# Designing a minibinder for a Staphylococcus aureus FIVAR domain-containing protein

The target is a FIVAR domain-containing protein from Staphylococcus aureus.

Target sequence: KVQAAQTKINEAKALLQNKEDNSQLVTSKNNLQSSVNQVPSTTGMTQQSIDNYNAKKREAESEITAAQRVIDNGDATAQLISDEKHRVDNALTALN

Starting binder: SNPNSGEIRELEAEIDVLFERLDELFEILERLLRRHARHRANQKKDPSEEAKQAAAKTRRDIEKVLGVLDKILARVRRKEARIEELRQ

Structure prediction before any mutation:
Amino acid sequence: KVQAAQTKINEAKALLQNKEDNSQLVTSKNNLQSSVNQVPSTTGMTQQSIDNYNAKKREAESEITAAQRVIDNGDATAQLISDEKHRVDNALTALN
Amino acid sequence: SNPNSGEIRELEAEIDVLFERLDELFEILERLLRRHARHRANQKKDPSEEAKQAAAKTRRDIEKVLGVLDKILARVRRKEARIEELRQ
């Protein structure tokens, strides 16, 4: 009976962890979307700097799409969610 | 026969009470897990601050119940260890 109770507790903890991991991905995606939606001033920027920013913006938009697909999956593993979150966070850092 | 049989029976009765409490808390946990799933589904359909806070509150309630479950199970384990000690 102790083993059965421990198993139920562990299953609930695992279920909650997966849901939290998805929630963290949603938050990361929304932060990236917000950054993409902000239009920076190009005053004083070189053309190369503008081109670099636009390249990072395109990469960010691609990751937003990929993240949304993972969020909508419903069956995504915790590893898949975590990996996508890392890519989203990296894209945000690169854009900023 | 066993000079510790009275203490063993008392510990066994205490363990039975603790399992009754575990069963009650597991019923509560199951309801909270269903509620959390509903709030998250609502959050996906309507990502509002209210939906986000409802899911977060339910998550905190689940964490509290899991903490109590952990503590009760630890008490059961200690009493089982004592029984084993008394039986040699």
């Amino acid at each position: 009976k102790v083993q059965a109770a421990q198993t139920k507790i562990n299953e609930a903890k695992a279920l909650l962890q997966n849901k939290e991991d998805n929630s963290q991905l949603v938050t990361s995606k929304n932060n990236l979307q917000s950054s993409v939606n902000q239009v920076p001033s190009t005053t004083g920027m070189t053309q190369q700097s503008i081109d670099n920013y636009n390249a990072k913006k395109r990469e960010a938009e691609s990751e937003i799409t990929a993240a949304q697909r993972v969020i909508d999956n419903g069956d995504a593993t915790a590893q898949l969610i975590s990996d996508e979150k890392h890519r989203v966070d990296n894209a945000l850092t690169a854009l900023n | 026969s066993n000079p510790n049989s009275g203490e063993i029976r008392e510990l066994e009765a205490e363990i039975d009470v603790l399992f009754e409490r575990l069963d009650e808390l597991f019923e509560i946990l199951e309801r909270l897990l269903r509620r959390h799933a509903r709030h998250r589904a609502n959050q996906k359909k309507d990502p509002s601050e209210e939906a986000k806070q409802a899911a977060a509150k339910t998550r905190r309630d689940i964490e509290k119940v899991l903490g109590v479950l952990d503590k009760i199970l630890a008490r059961v384990r200690r009493k089982e260890a004592r029984i084993e000690e008394l039986r040699q």

Every structure and outcome here is computed, and none rests on a binding measurement.

## E63→K

The binder's E63, on its second helix, only grazes target L16. How would you describe the effect of lysine here?

Negligible, the prediction says. K63 rests against L16 and forms a salt bridge with target E20, but a plausible new charge pair need not improve a design. E63 stays.

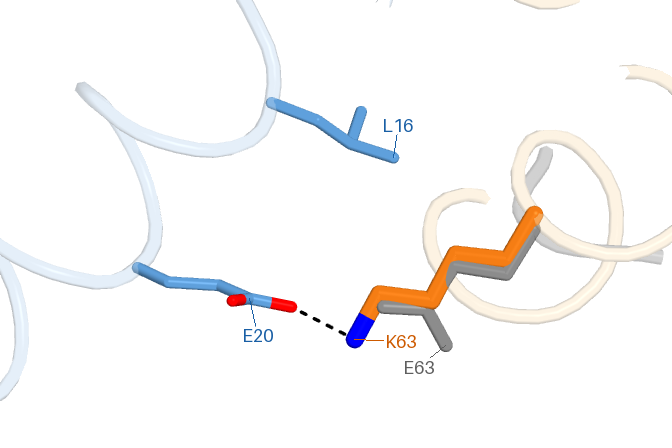
E63→K beside target L16 and E20, with the old side chain gray, the new one orange and target residues blue. These views use one predicted model apiece and draw its polar contacts as dashes; the text follows the consensus of the predictions, so the two can differ.

## K52→Y

Also on the second helix, K52 has no lasting contact with the target. Is tyrosine tolerated without loss of affinity?

Yes, and predicted affinity even improves. Y52 packs against target N73 and hydrogen-bonds to it. The binder shifts, and its H36, R40 and Q43 pick up contacts with target D75. The gain may come from both the ring and this repositioning, and Y52 is carried forward.

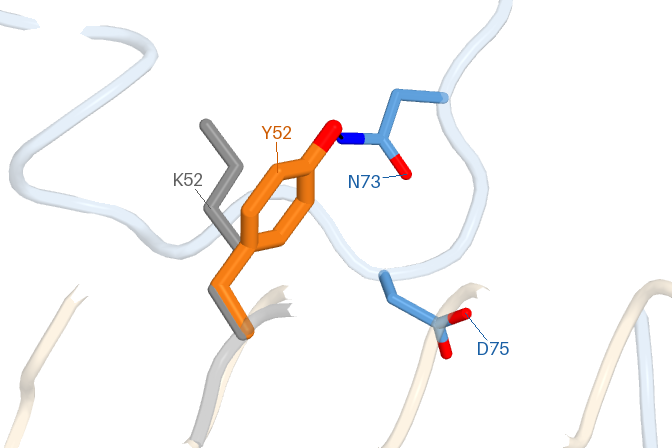
K52→Y near target N73 and D75, with the old binder overlaid on the new pose.

## F19→K

On the binder's first helix, F19 lies against target K1 and V2. Is lysine a good idea or a bad one?

Neither, as modelled binding holds steady. The lysine merely brushes K1, suggesting that the ring's contacts at this end of the target contribute little. F19 remains.

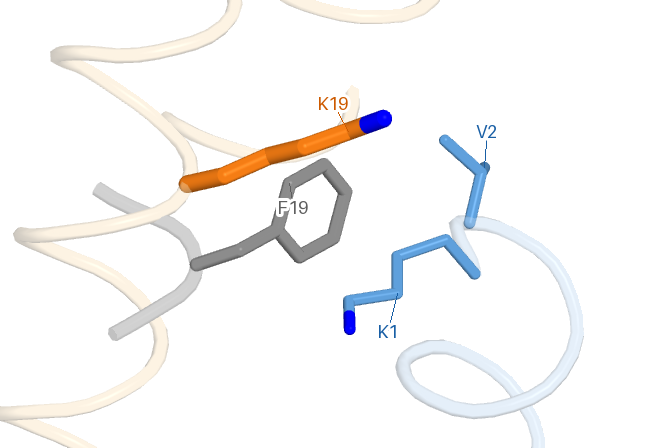
F19→K with target K1 and V2.

## H36→R

Further along the first helix, H36 packs against target D75 and hydrogen-bonds to it. Would you agree that arginine makes a better binder than the best design so far?

The prediction agrees. R36 forms a salt bridge with D75, probably helped by its reach and dependable positive charge. Binder R40 and Q43 gain contacts with target T77, and Q43 with A76, while binder L29 and A55 lose theirs with A12 and D75, respectively. R36 is kept alongside Y52.

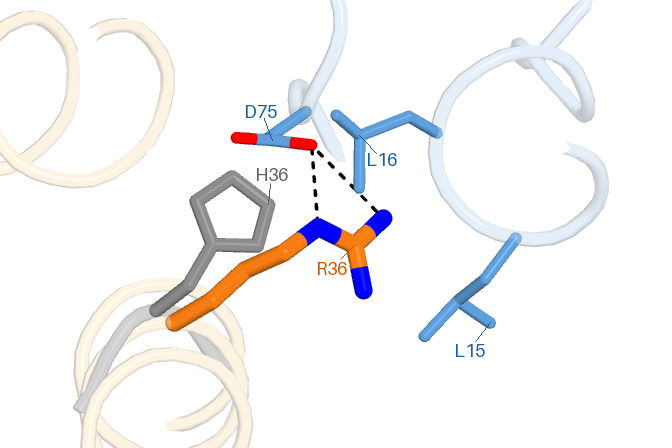
H36→R near target L15, L16 and D75, with the old binder overlaid on the new pose.

## L69→M

The binder's L69, on the second helix, sits against target I9. Does methionine enhance affinity, reduce it or leave it alone?

The change is predicted to be neutral. M69 packs against the same isoleucine, so either hydrophobic side chain seems to serve. Leucine stays.

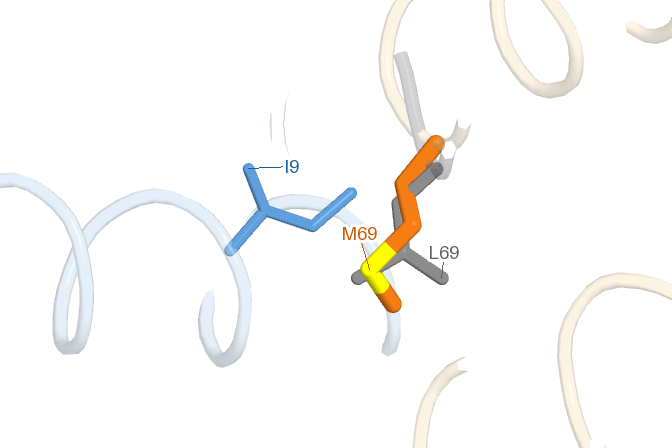
L69→M with target I9.

## R36→M

Binder R36 now holds target D75 through packing and a salt bridge. Is methionine likely to hurt the interaction?

Yes, the model expects it to. M36 still touches D75 but cannot pair with its charge. Binder R40 takes over the salt bridge, giving up its packing on D75 and T77 and its hydrogen bond to the D75 backbone. A long side chain alone is apparently not enough, so R36 is retained.

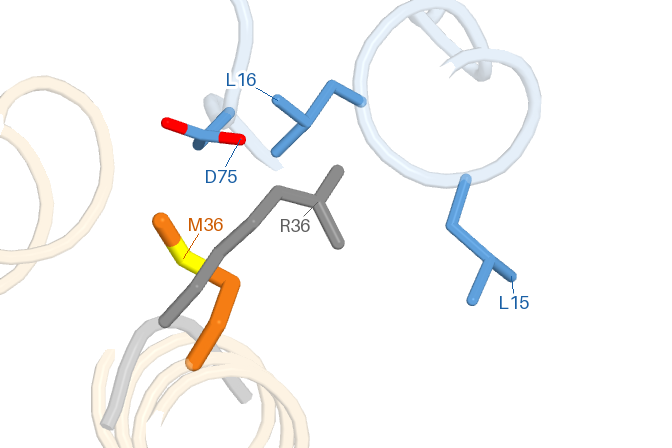
R36→M with target L15, L16 and D75.

## D70→E

On the second helix, D70 forms a salt bridge with target K13. What does the longer glutamate do to binding?

Very little, by prediction. E70 keeps the bridge and adds packing against target I9, while the backbone of binder P47 gains a hydrogen bond to target R69. These additions bring no clear benefit, and D70 stays.

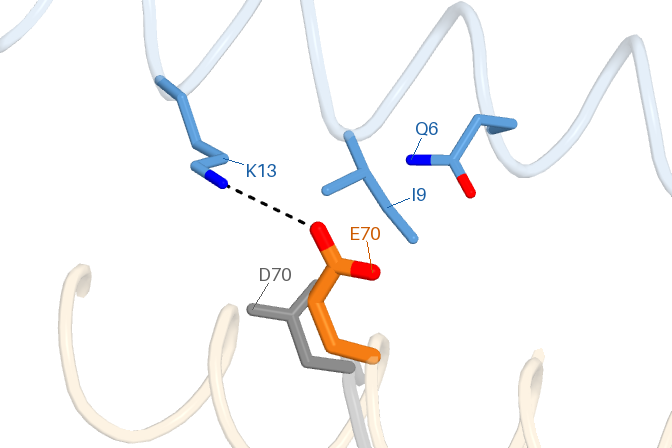
D70→E with target Q6, I9 and K13.

## P3→G

P3 sits in the binder's opening loop and makes no stable target contact. Can it become glycine without costing affinity?

Yes, with computed affinity essentially unchanged. G3 does not engage the target either. Elsewhere, binder K45 comes up against the similarly charged target R87, with no evident net effect. The change is dropped.

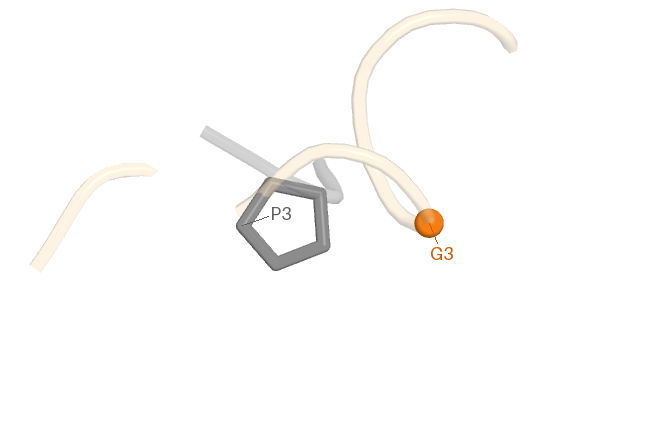
P3→G, with no target residue close enough to draw.

## K44→E

In the loop between the binder's helices, K44 lightly touches target Q79 and D83. Is reversing its charge good or bad for binding?

Neither, according to the model. E44 packs against Q79 but puts a negative charge near D83, and binder Q43 loses a hydrogen bond to target T77. These effects may be small or may cancel. K44 remains.

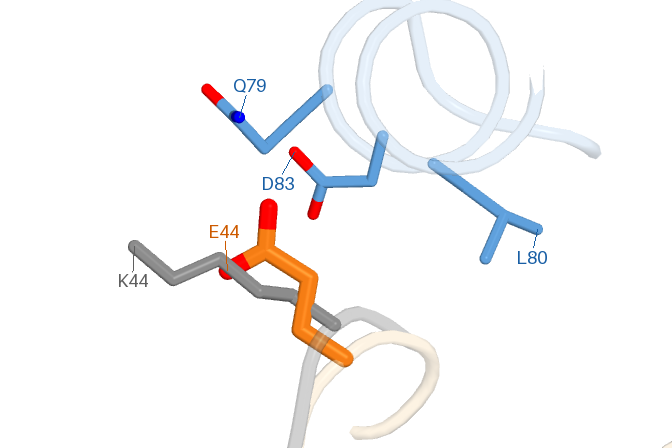
K44→E with target Q79, L80 and D83.

## F26→R

F26, on the first helix, rests on target A5, K8 and I9. Suppose someone claims arginine would bind better: do you agree?

The prediction disagrees, as the variant binds worse in the model. R26 finds no lasting contact, and new packing by binder L22 on A5 and L73 on I9 does not compensate. This largely nonpolar patch, edged by a lysine, probably suits a ring better than a positive charge. F26 is kept.

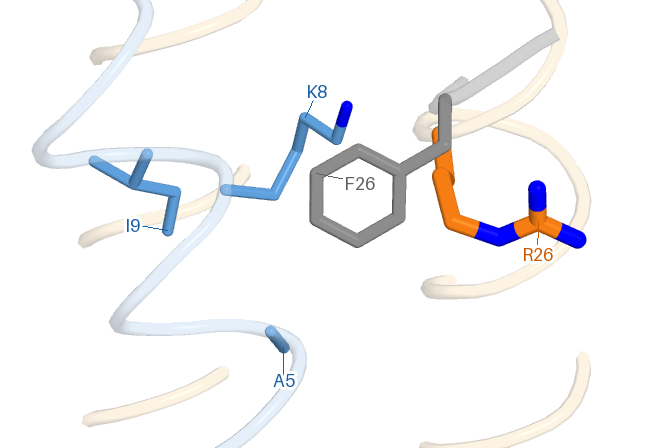
F26→R with target A5, K8 and I9.

## R77→I

The binder's R77, on the second helix, packs against target V2 and hydrogen-bonds to Q6. Would you class isoleucine as helpful, harmful or neutral?

Neutral, in terms of predicted affinity. I77 keeps the V2 contact and loses the hydrogen bond, which therefore seems dispensable. Arginine stays.

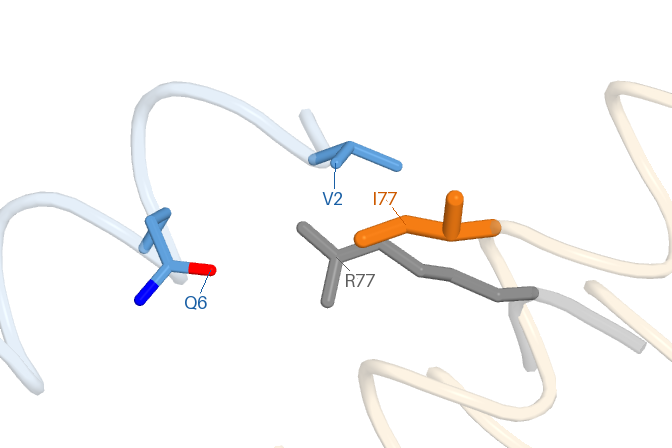
R77→I with target V2 and Q6.

## K44→G

Binder K44 makes only glancing contact with target Q79 and D83. Might removing its side chain weaken the interaction?

No, it is expected to stay much the same. G44 has no persistent contact, and together with the glutamate result this suggests that the side chain matters little. The change is not adopted.

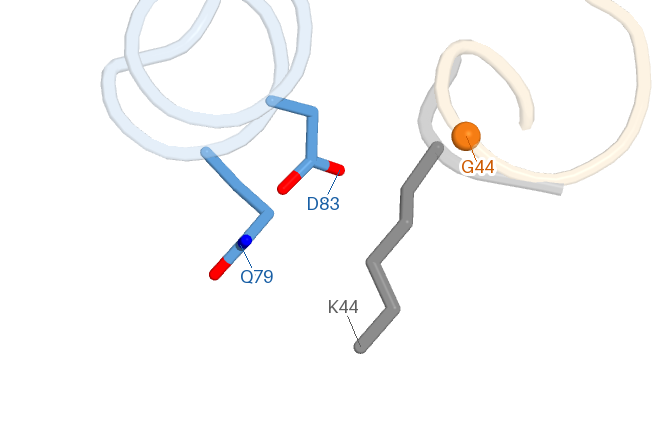
K44→G with target Q79 and D83.

## D70→L

Binder D70 still pairs with target K13. How would you judge the impact of an uncharged leucine?

Negligible, in the prediction. L70 loses the salt bridge and packs against target I9. Either the packing replaces the bridge or neither counts for much, since aspartate, glutamate and leucine all fare alike. D70 is retained.

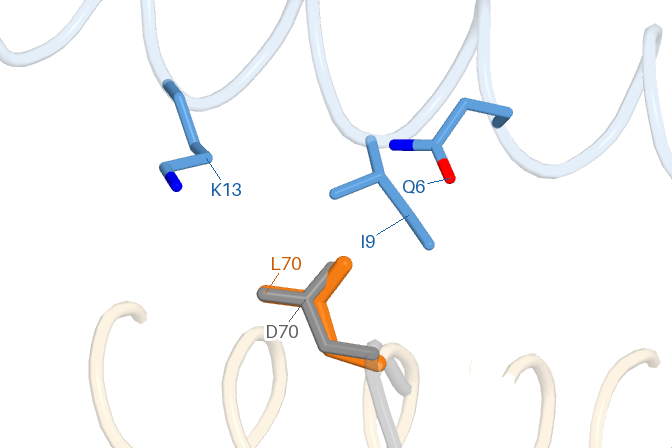
D70→L with target Q6, I9 and K13.

## Y52→S

In the best design so far, Y52 leans on target R69 and N73. Is serine tolerated there?

No, predicted affinity falls. S52 has a hydroxyl but makes no sustained contact. Since the original lysine also failed to engage, tyrosine's broad ring is the likely advantage, and Y52 stays.

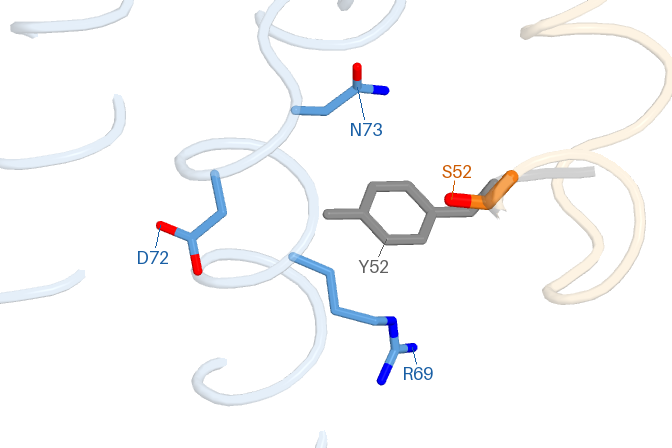
Y52→S with target R69, D72 and N73.

## K45→P

K45, in the loop joining the binder's helices, has no regular contact with the target. Is proline a good or a bad idea?

A good one, with a large rise in predicted affinity. P45 packs against target L80 and R87. Its compact nonpolar ring plausibly suits the leucine and the arginine's hydrocarbon stem, and it removes a positive charge near R87. Proline may also stiffen the loop, though these effects cannot be separated here. P45 joins Y52 and R36.

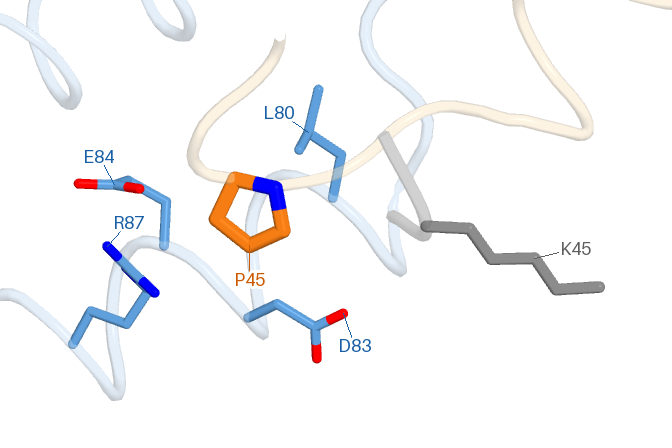
K45→P near target L80, D83, E84 and R87, with the old binder overlaid on the new pose.

## E12→Q

The binder's E12, on the first helix, forms no consistent target contact. Would you agree that glutamine improves on the best design so far?

The model rates them about equal. Q12 does not engage the target either, which probably explains why losing the charge matters so little. E12 remains.

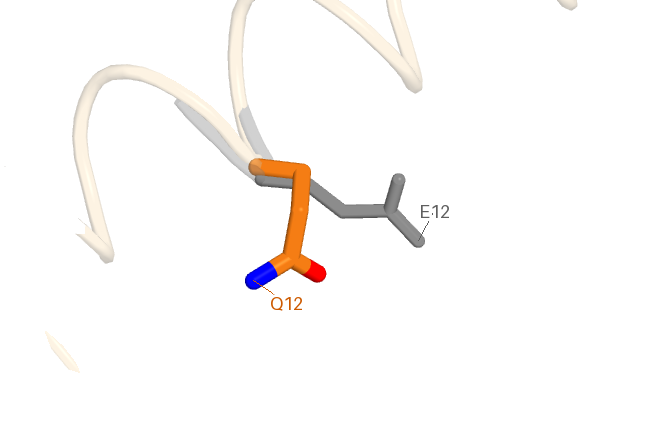
E12→Q, with no target residue within drawing range.

## E85→R

Near the end of the second helix, E85 also lacks a lasting contact. Does arginine raise affinity, lower it or do neither?

Neither, by prediction. R85 stays clear of the target too, so the reversed charge has no apparent partner. E85 stays.

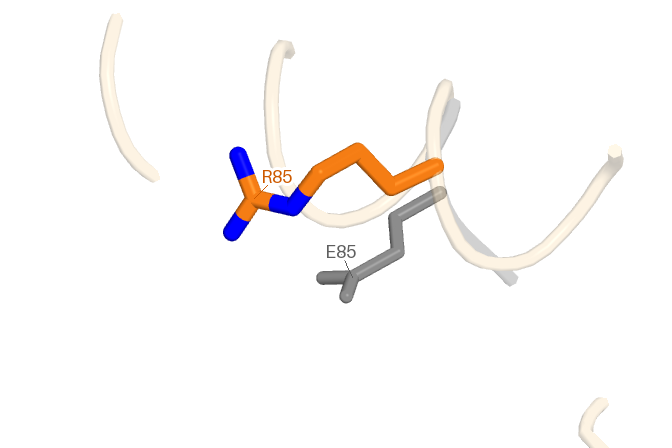
E85→R, with no target residue near enough to show.

## The resulting design

The best design overall carries K52→Y + H36→R + K45→P. It is predicted to bind far better than the starting binder, with a confidently modelled interface.

Final binder: SNPNSGEIRELEAEIDVLFERLDELFEILERLLRRRARHRANQKPDPSEEAYQAAAKTRRDIEKVLGVLDKILARVRRKEARIEELRQ

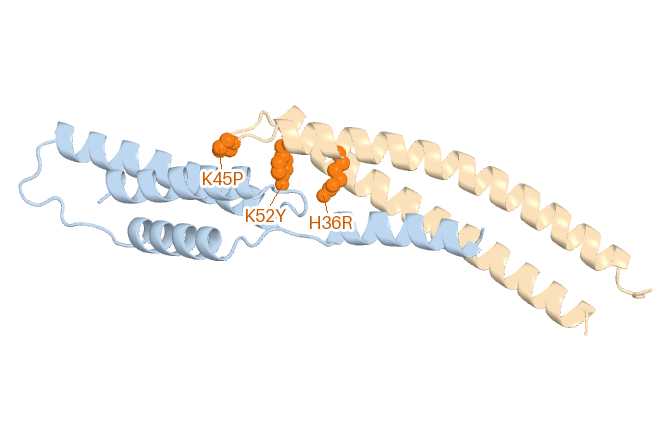
The whole final complex, with the target pale blue, the binder pale orange and the side chains that differ from the start as orange spheres.

## What this target wants from a binder

The predictions favor nonpolar cover along the target helix bearing V2, A5, I9, A12 and L16. Binder F26 supplies a ring there, accompanied by I62, L66, L69 and L73. Of these, only positions 26 and 69 were varied, and 69 accepts methionine as well as leucine.

At the target loop around D75, they favor arginine at binder position 36. In the final model, binder R59 also forms a salt bridge with D75, while R40 and Q43 hydrogen-bond to the loop's backbone, although those three were never changed. They also favor tyrosine at position 52, against target R69, and proline at 45, against target L80 and R87, which gave the largest predicted gain.

The changes to avoid, on these predictions, are putting arginine in place of the ring at 26, removing the charge at 36 and shrinking 52 to serine. Binder positions 19, 44, 63, 70 and 77 tolerated the changes tried without benefiting, as did the non-contacting positions 3, 12 and 85, so an extra contact or charge pair is not enough by itself.